# Reading a nanobody interface with ribonuclease P protein

The surface this nanobody covers on its target, the ribonuclease P protein component from Alphaproteobacteria, spans a helix near the C-terminus and neighbouring strands and loops. It offers hydrophobic side chains, charged groups and exposed backbone.

Target sequence: MIKNGDTVDKKKFLLEKITKHADYAEMKKGYKISTPGFILQGKPRTDDNLINLNVARYGITCSKRIGNAVRRNRAKRRLRSLVANILPSSGLKGWDYVLIGKINSTENLPFHILKEDLTAALTKMYHRTDKEIEKY

Starting nanobody (VHH): QVQLQESGGGLVQAGGSLRLSCAASGSTFSILRMGWYRQAPGKEREFVAAIGLFGSTNYADSVKGRFTISRDNAKNTVYLQMNSLKPEDTAVYYCAVNRGRRGETQYWGQGTQVTVSS

In silico complex, binder last:
Amino acid sequence: MIKNGDTVDKKKFLLEKITKHADYAEMKKGYKISTPGFILQGKPRTDDNLINLNVARYGITCSKRIGNAVRRNRAKRRLRSLVANILPSSGLKGWDYVLIGKINSTENLPFHILKEDLTAALTKMYHRTDKEIEKY
Amino acid sequence: QVQLQESGGGLVQAGGSLRLSCAASGSTFSILRMGWYRQAPGKEREFVAAIGLFGSTNYADSVKGRFTISRDNAKNTVYLQMNSLKPEDTAVYYCAVNRGRRGETQYWGQGTQVTVSS
């Protein structure tokens, strides 16, 4: 074993926040998987800046229908934690992901269920992209 | 933005086997599709096999049952196991990778020669 650090970090995953409204709107062109606790949108970036291919990006949307500001902020915090927990191991560089909160369930489902559901939703979404390989 | 290095080509008698490898390095994006193409003298480059990040495969009819594509995602390396080789398999074999969507830029290796003698 080499004594001074490994030559490469095991999993350095660059994850950035989607900040522009237009980039959220573009998610309608991507994949969409609904779970009991949130809706997952995902798509590869096709027209991004060259410097952004090395990162995945995420966004979180919680509408006013979820409830008052306290409840919306709790839902957002839970979805941010979910993204931070799962995307470093299951996300793809050059992709955008948006999680959309759902009334009651985003806030109230056990966190381990949210984690299982996001992992399964990502797997489902990526299986679709793999199936497109068969068309070449 | 990605460098591809093929290896494993060579001269082999008909009925023999070869294993091609292609390592991708320097990629700043996740490589969703890796594949092999070949070009014989005087012919257009043709598809041989492709594999997705999660293991879905596709093969040209001419190689089904004889060739097996695989990949090692930790190494960003794709392999082509070629069994029961025939003289008509003689070609330069090219590795290619992309982000997995139709119309995305395809990145190509320099090619490795496979020659099958009768």

Every structure and binding outcome here comes from computation, not experiment. Residues are numbered sequentially along each chain, without an antibody numbering scheme. Each trial edits the current lead, the best binder so far, beginning with the starting design.

## CDR1 and CDR2 against the target's loops and helix

Trial 1. Binder T28 shares a backbone hydrogen bond with target N54. Does T28Q compromise recognition of the target?

Prediction: No, recognition is essentially unaffected, and the edit is not kept. Glutamine only grazes target L53, N54 and K93, suggesting that the backbone bond is dispensable.

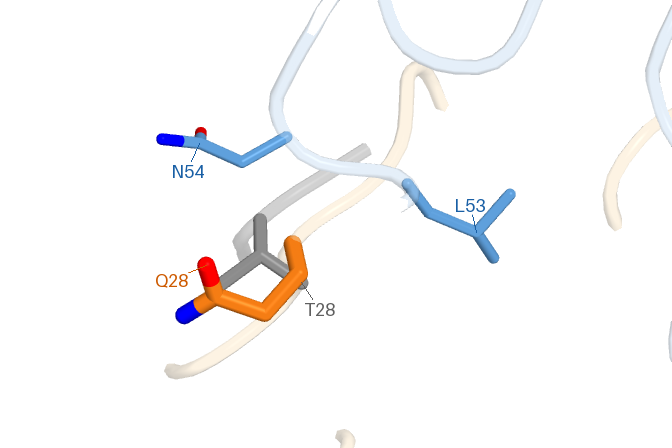
T28Q beside target L53 and N54, with the old side chain gray, the new one orange and target residues blue. Dashes in these pictures mark polar contacts in a single prediction; only those that persist from model to model count as bonds in the text.

Trial 2. Binder L32 rests against target L92 and W95, while the backbone of binder G55 hydrogen-bonds to target D130. Would L32S+G55H disrupt binding?

Prediction: Yes, binding weakens, and the current lead stays. The variant cannot be placed reliably. Serine may give up hydrophobic contact, or histidine may crowd the helix, but their effects cannot be separated.

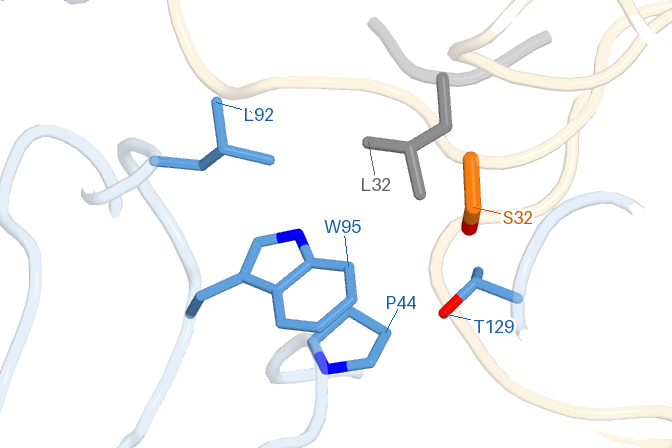
L32S with target P44, L92, W95 and T129.

Trial 3. Binder S30 touches target L92 and hydrogen-bonds to the backbone of target K93; binder T57 brushes target E134. Does S30D+T57D push affinity up or down?

Prediction: Neither direction, it seems, so neither edit is kept. D30 preserves serine's contacts and also leans on target K93, while D57 makes no lasting contact. Aspartate is apparently compact enough for position 30.

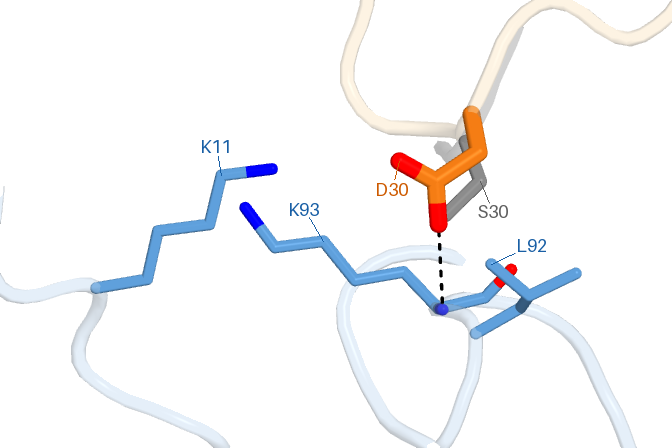
S30D with target K11, L92 and K93.

Trial 4. Binder S30 meets target L92 and K93, and binder G52 lies just within reach of target D130 and I133. Would S30D+G52Q bind more weakly than the current lead, or more strongly?

Prediction: More weakly, most likely, and the pair is dropped. No dependable pose emerges. Since S30D is tolerated in trial 3, suspicion falls on G52Q, which may add bulk where there is little room, though it is not tested alone.

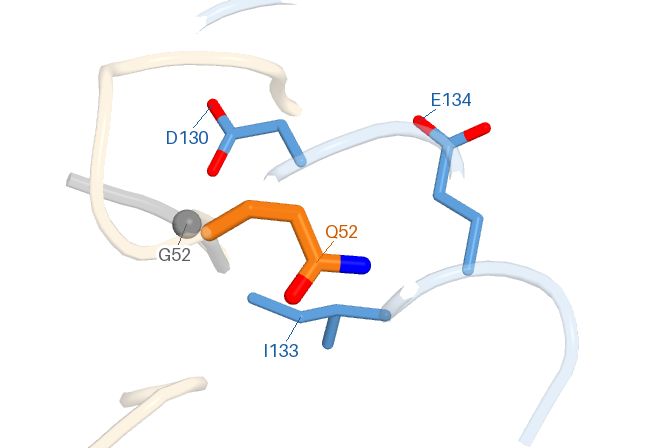
G52Q with target D130, I133 and E134.

## Contacts with the target's exposed backbone

Trial 5. Binder N58 hydrogen-bonds to the backbone of target E134. Binder R99 does likewise with target R45 and G94, and lies against target L53. Rank N58H+R99V against the current lead: which binds more strongly?

Prediction: Neither; they look equivalent, and the current lead stays. H58 skims target E134, V99 has no stable partner, and the binder shifts. Binder T28 and S30 lose hydrogen bonds and R101 leaves target P44. New contacts may compensate: binder F29 meets target T46 and D47, and binder L32 meets target I133.

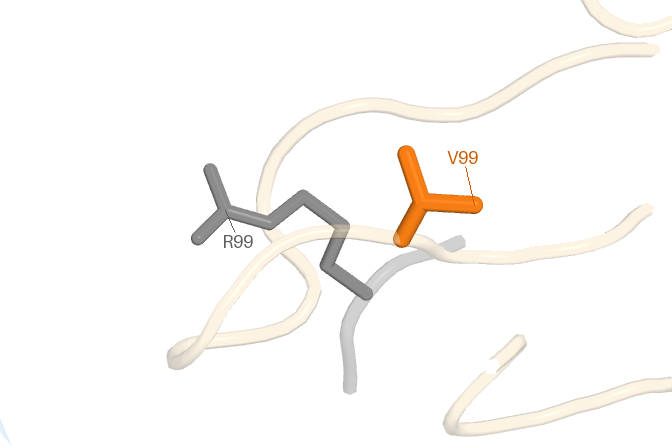
R99V, with the old binder laid onto the new pose and no target residue close enough to draw.

Trial 6. Binder T28 bonds to the backbone of target N54, while binder S30 touches target L92 and bonds to the backbone of target K93. Does T28D+S30A compromise recognition?

Prediction: No, recognition is about the same, and the edits are set aside. D28 keeps a bond to target N54 and forms a salt bridge with target K93, and binder L32 gains contact with target P44 and T129. A30, lacking a hydroxyl, loses its hydrogen bond and makes only glancing contact. Gains and losses plausibly cancel.

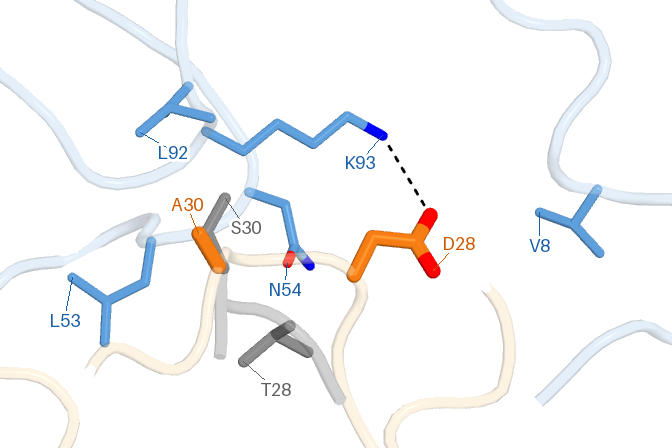
T28D+S30A with target V8, L53, N54, L92 and K93.

## CDR3 and its neighbouring loops

Trial 7. Binder E104, in CDR3, scarcely reaches target R45 and T46. Would E104L disrupt binding?

Prediction: No, it enhances binding, and E104L joins the current lead. Leucine settles against target P44 and T46, whose ring and methyl group probably suit a hydrophobic neighbour better than a carboxylate. Binder S30 and R101 gain hydrogen bonds to the backbone of target K93 and K29, respectively, while binder T28 loses its bond to target N54.

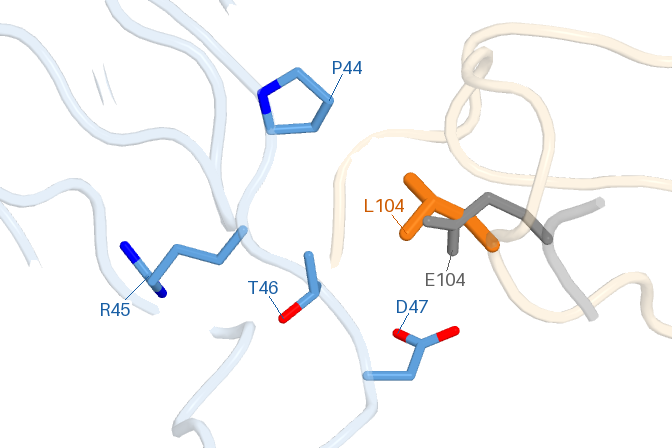
E104L with target P44, R45, T46 and D47.

Trial 8. Binder F54 lies against target I2, Y126, H127 and D130, its backbone bonded to that aspartate. Binder R101 touches target Y31 and P44 and bonds to the backbone of target K29. Would F54M+R101Y bind more weakly than the current lead, or more strongly?

Prediction: Far more strongly, most likely, and both edits are carried forward. The new residues keep the same partners, except target I2. Binder L53 gains target Y126, while binder R33 and N58 lose packing with target Y136 and E134, respectively. These changes do not readily explain so large a gain. Flexible methionine may fit the helix better, and tyrosine may suit the rings of target Y31 and P44, but neither edit can take sole credit.

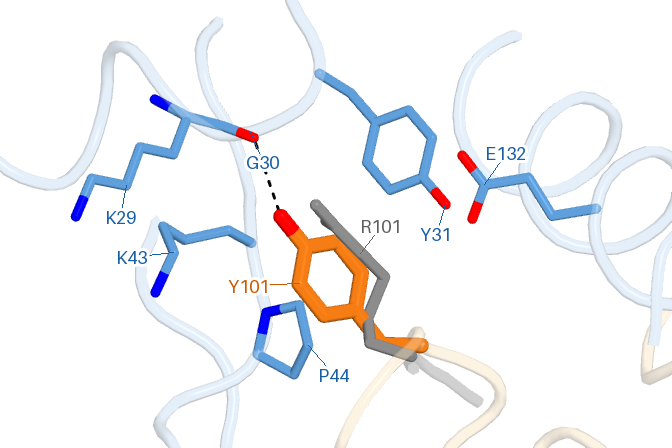
R101Y with target K29, G30, Y31, K43, P44 and E132.

Trial 9. Binder S30 sits against target L92 and hydrogen-bonds to the backbone of target K93 through both its main chain and side chain. Does S30F push affinity up or down?

Prediction: Sharply down, and the edit is rejected. No trustworthy bound arrangement is found. With aspartate and alanine tolerated in earlier pairs, the likely problem is the size of the phenyl ring.

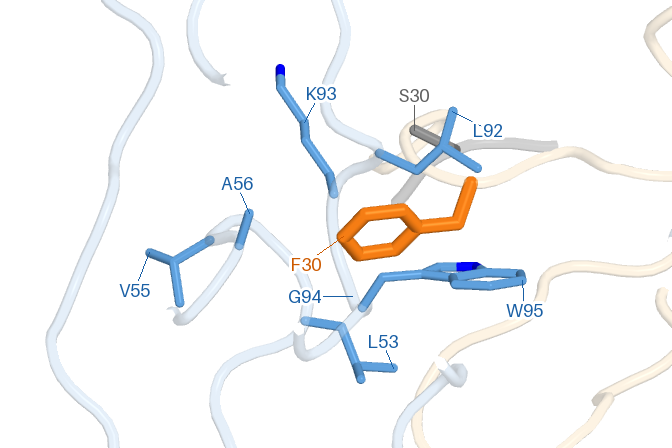
S30F, with the variant laid onto the earlier design's pose, near target L53, L92, K93, G94 and W95.

Trial 10. Binder T105 hydrogen-bonds to target D47 through its backbone and hydroxyl. Rank T105R against the current lead: which binds more strongly?

Prediction: The current lead, by a wide margin, so it stays. Arginine forms a salt bridge with target D48, but the bonds to target D47 vanish and the binder moves. Binder S30 trades target L92 and a backbone bond with K93 for bonds to target R45 and G94. The new charge pair seems a poor substitute for threonine's short-range anchoring.

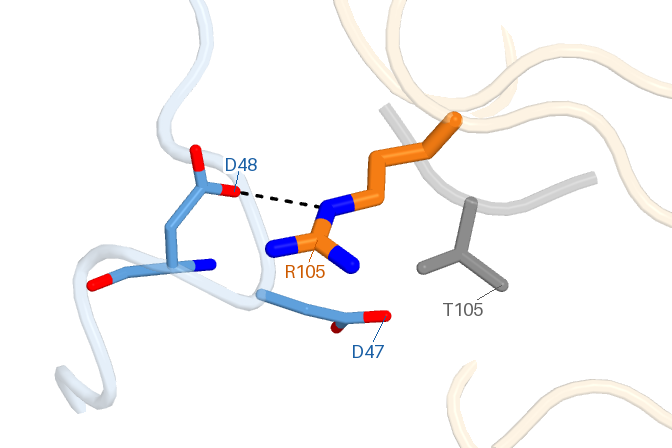
T105R with target D47 and D48.

Trial 11. Binder N98 has no regular target partner, while binder Y101 touches target Y31 and P44 and bonds to the backbone of target K29. Does N98K+Y101R compromise recognition?

Prediction: Yes, severely, and the pair is discarded. K98 only brushes target Y136. R101 bonds to the backbone of target K29 and G30, keeps Y31 and forms a salt bridge with E132, but leaves P44. The pose changes, and binder S30 loses its hold on target L92 and K93. That loss may outweigh the new polar contacts, and either edit could be responsible.

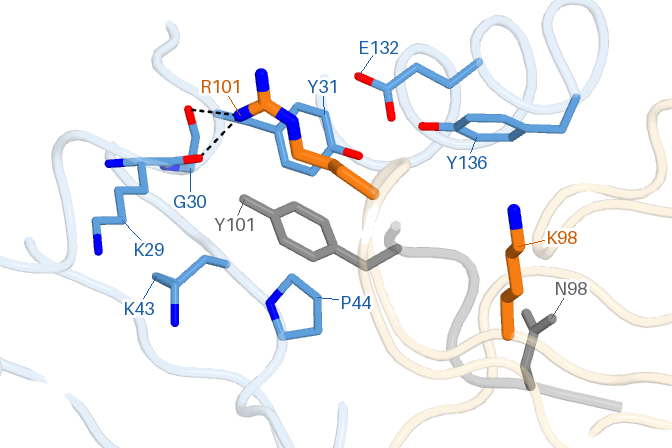
N98K+Y101R with target K29, G30, Y31, P44, E132 and Y136.

## The hydrophobic patch and the C-terminal helix

Trial 12. Binder L32 nestles among target L92, W95 and T129, while binder G100 makes no persistent contact. Would L32H+G100S disrupt binding?

Prediction: Yes, binding is badly disrupted, and the current lead stands. H32 touches target P44 and W95 and hydrogen-bonds to the latter, but leaves L92 and T129; S100 remains unengaged. As the binder shifts, its Y101 gains target E132, but its S30, L53 and R102 lose interactions with target K93, Y126 and Y136, respectively. A polar ring probably fits this patch less well than leucine, although replacing glycine could also constrain CDR3.

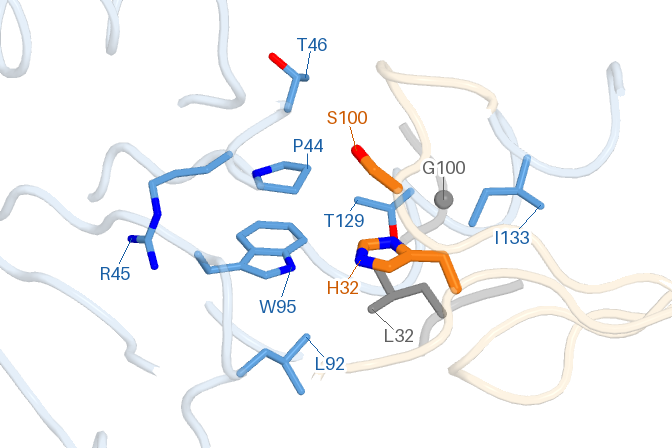
L32H+G100S with target P44, L92, W95, T129 and I133.

Trial 13. Binder S30 holds target L92 and K93, and binder L32 contacts target L92, W95 and T129. In your view, does S30T+L32K raise or lower affinity?

Prediction: It lowers affinity greatly, and neither edit is kept. The pose is too uncertain to interpret. Burying lysine's charge is a plausible cost, consistent with the other polar replacements of L32, but threonine's extra methyl may also crowd position 30.

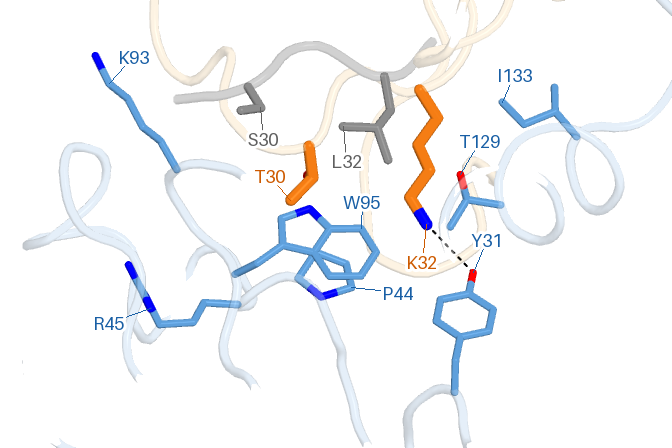
S30T+L32K with target Y31, P44, K93, W95 and T129.

Trial 14. Binder M54 lies along target Y126, H127 and D130, and binder T105 hydrogen-bonds to target D47. Would M54Y+T105F bind more weakly than the current lead, or more strongly?

Prediction: Much more weakly, most likely, so the pair is dropped. Y54 retains target Y126, H127 and the backbone bond to D130, but F105 finds no steady partner. In the altered pose, binder L32 leaves target L92 and W95, and binder L53 leaves target Y126. Losing the bonds to target D47 is a likely cause, echoing trial 10, though M54Y may contribute.

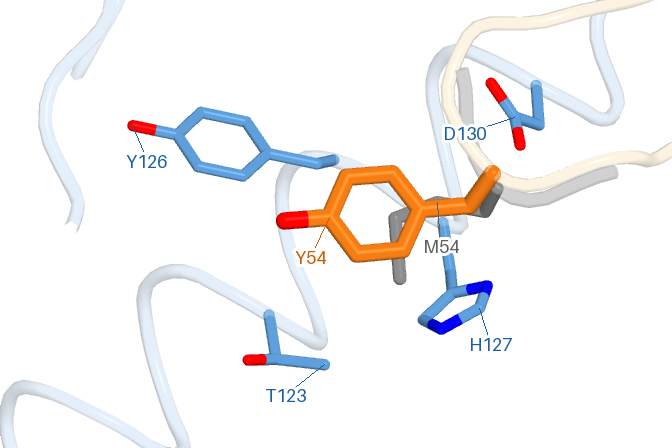
M54Y with target T123, Y126, H127 and D130.

Trial 15. Binder N58 makes only faint contact with target E134. Rank N58F against the current lead: which binds more strongly?

Prediction: The current lead binds more strongly and is retained. Phenylalanine presses against target I133 and E134, but the binder repositions. Its S30 loses a backbone bond to target K93, its L32 leaves target L92, and its Y101 leaves target Y31. Accommodating this ring, larger than the histidine tolerated in trial 5, seems to cost more than it adds.

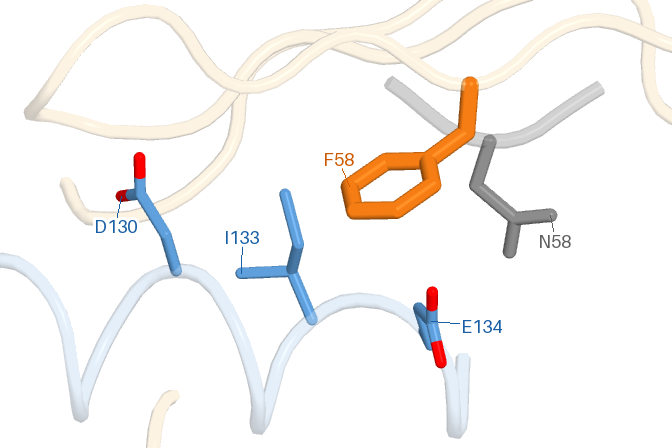
N58F with target D130, I133 and E134.

## The whole interface

The best design carries F54M+R101Y+E104L and is predicted to bind far better than the start, with moderate confidence in its modelled interface.

Final sequence: QVQLQESGGGLVQAGGSLRLSCAASGSTFSILRMGWYRQAPGKEREFVAAIGLMGSTNYADSVKGRFTISRDNAKNTVYLQMNSLKPEDTAVYYCAVNRGYRGLTQYWGQGTQVTVSS

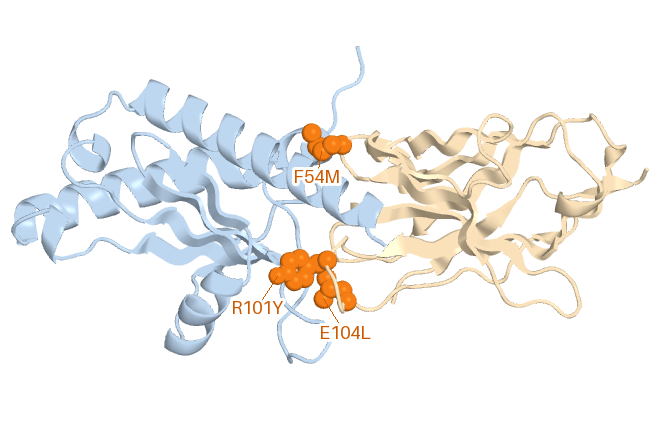
The final complex, with the target pale blue, the binder pale orange and side chains that differ from the start as orange spheres.

In the binder's CDR1, the predictions favor a small residue at 30 beside target L92 and K93, and leucine at 32 against target L92, W95 and T129, although L32 is only ever replaced alongside another edit. In CDR2, they favor keeping the backbone of binder positions 53 to 56 bonded to target D130, probably helped by glycines at 52 and 55. Methionine at binder position 54, along the helix, is favored jointly with tyrosine at 101, against target Y31 and P44. CDR3 also does best with hydrophobic leucine at 104 against target P44 and T46, and threonine at 105 bonding to target D47. Binder positions 28, 57 and 99 appear more forgiving, at least in the starting design.

The predictions disfavor bulk at binder position 30, phenylalanine at 58, large replacements at 105 and, probably, polar or charged side chains at 32. A new salt bridge or aromatic contact is unlikely to pay if it pulls CDR1 away from target L92, K93 and W95.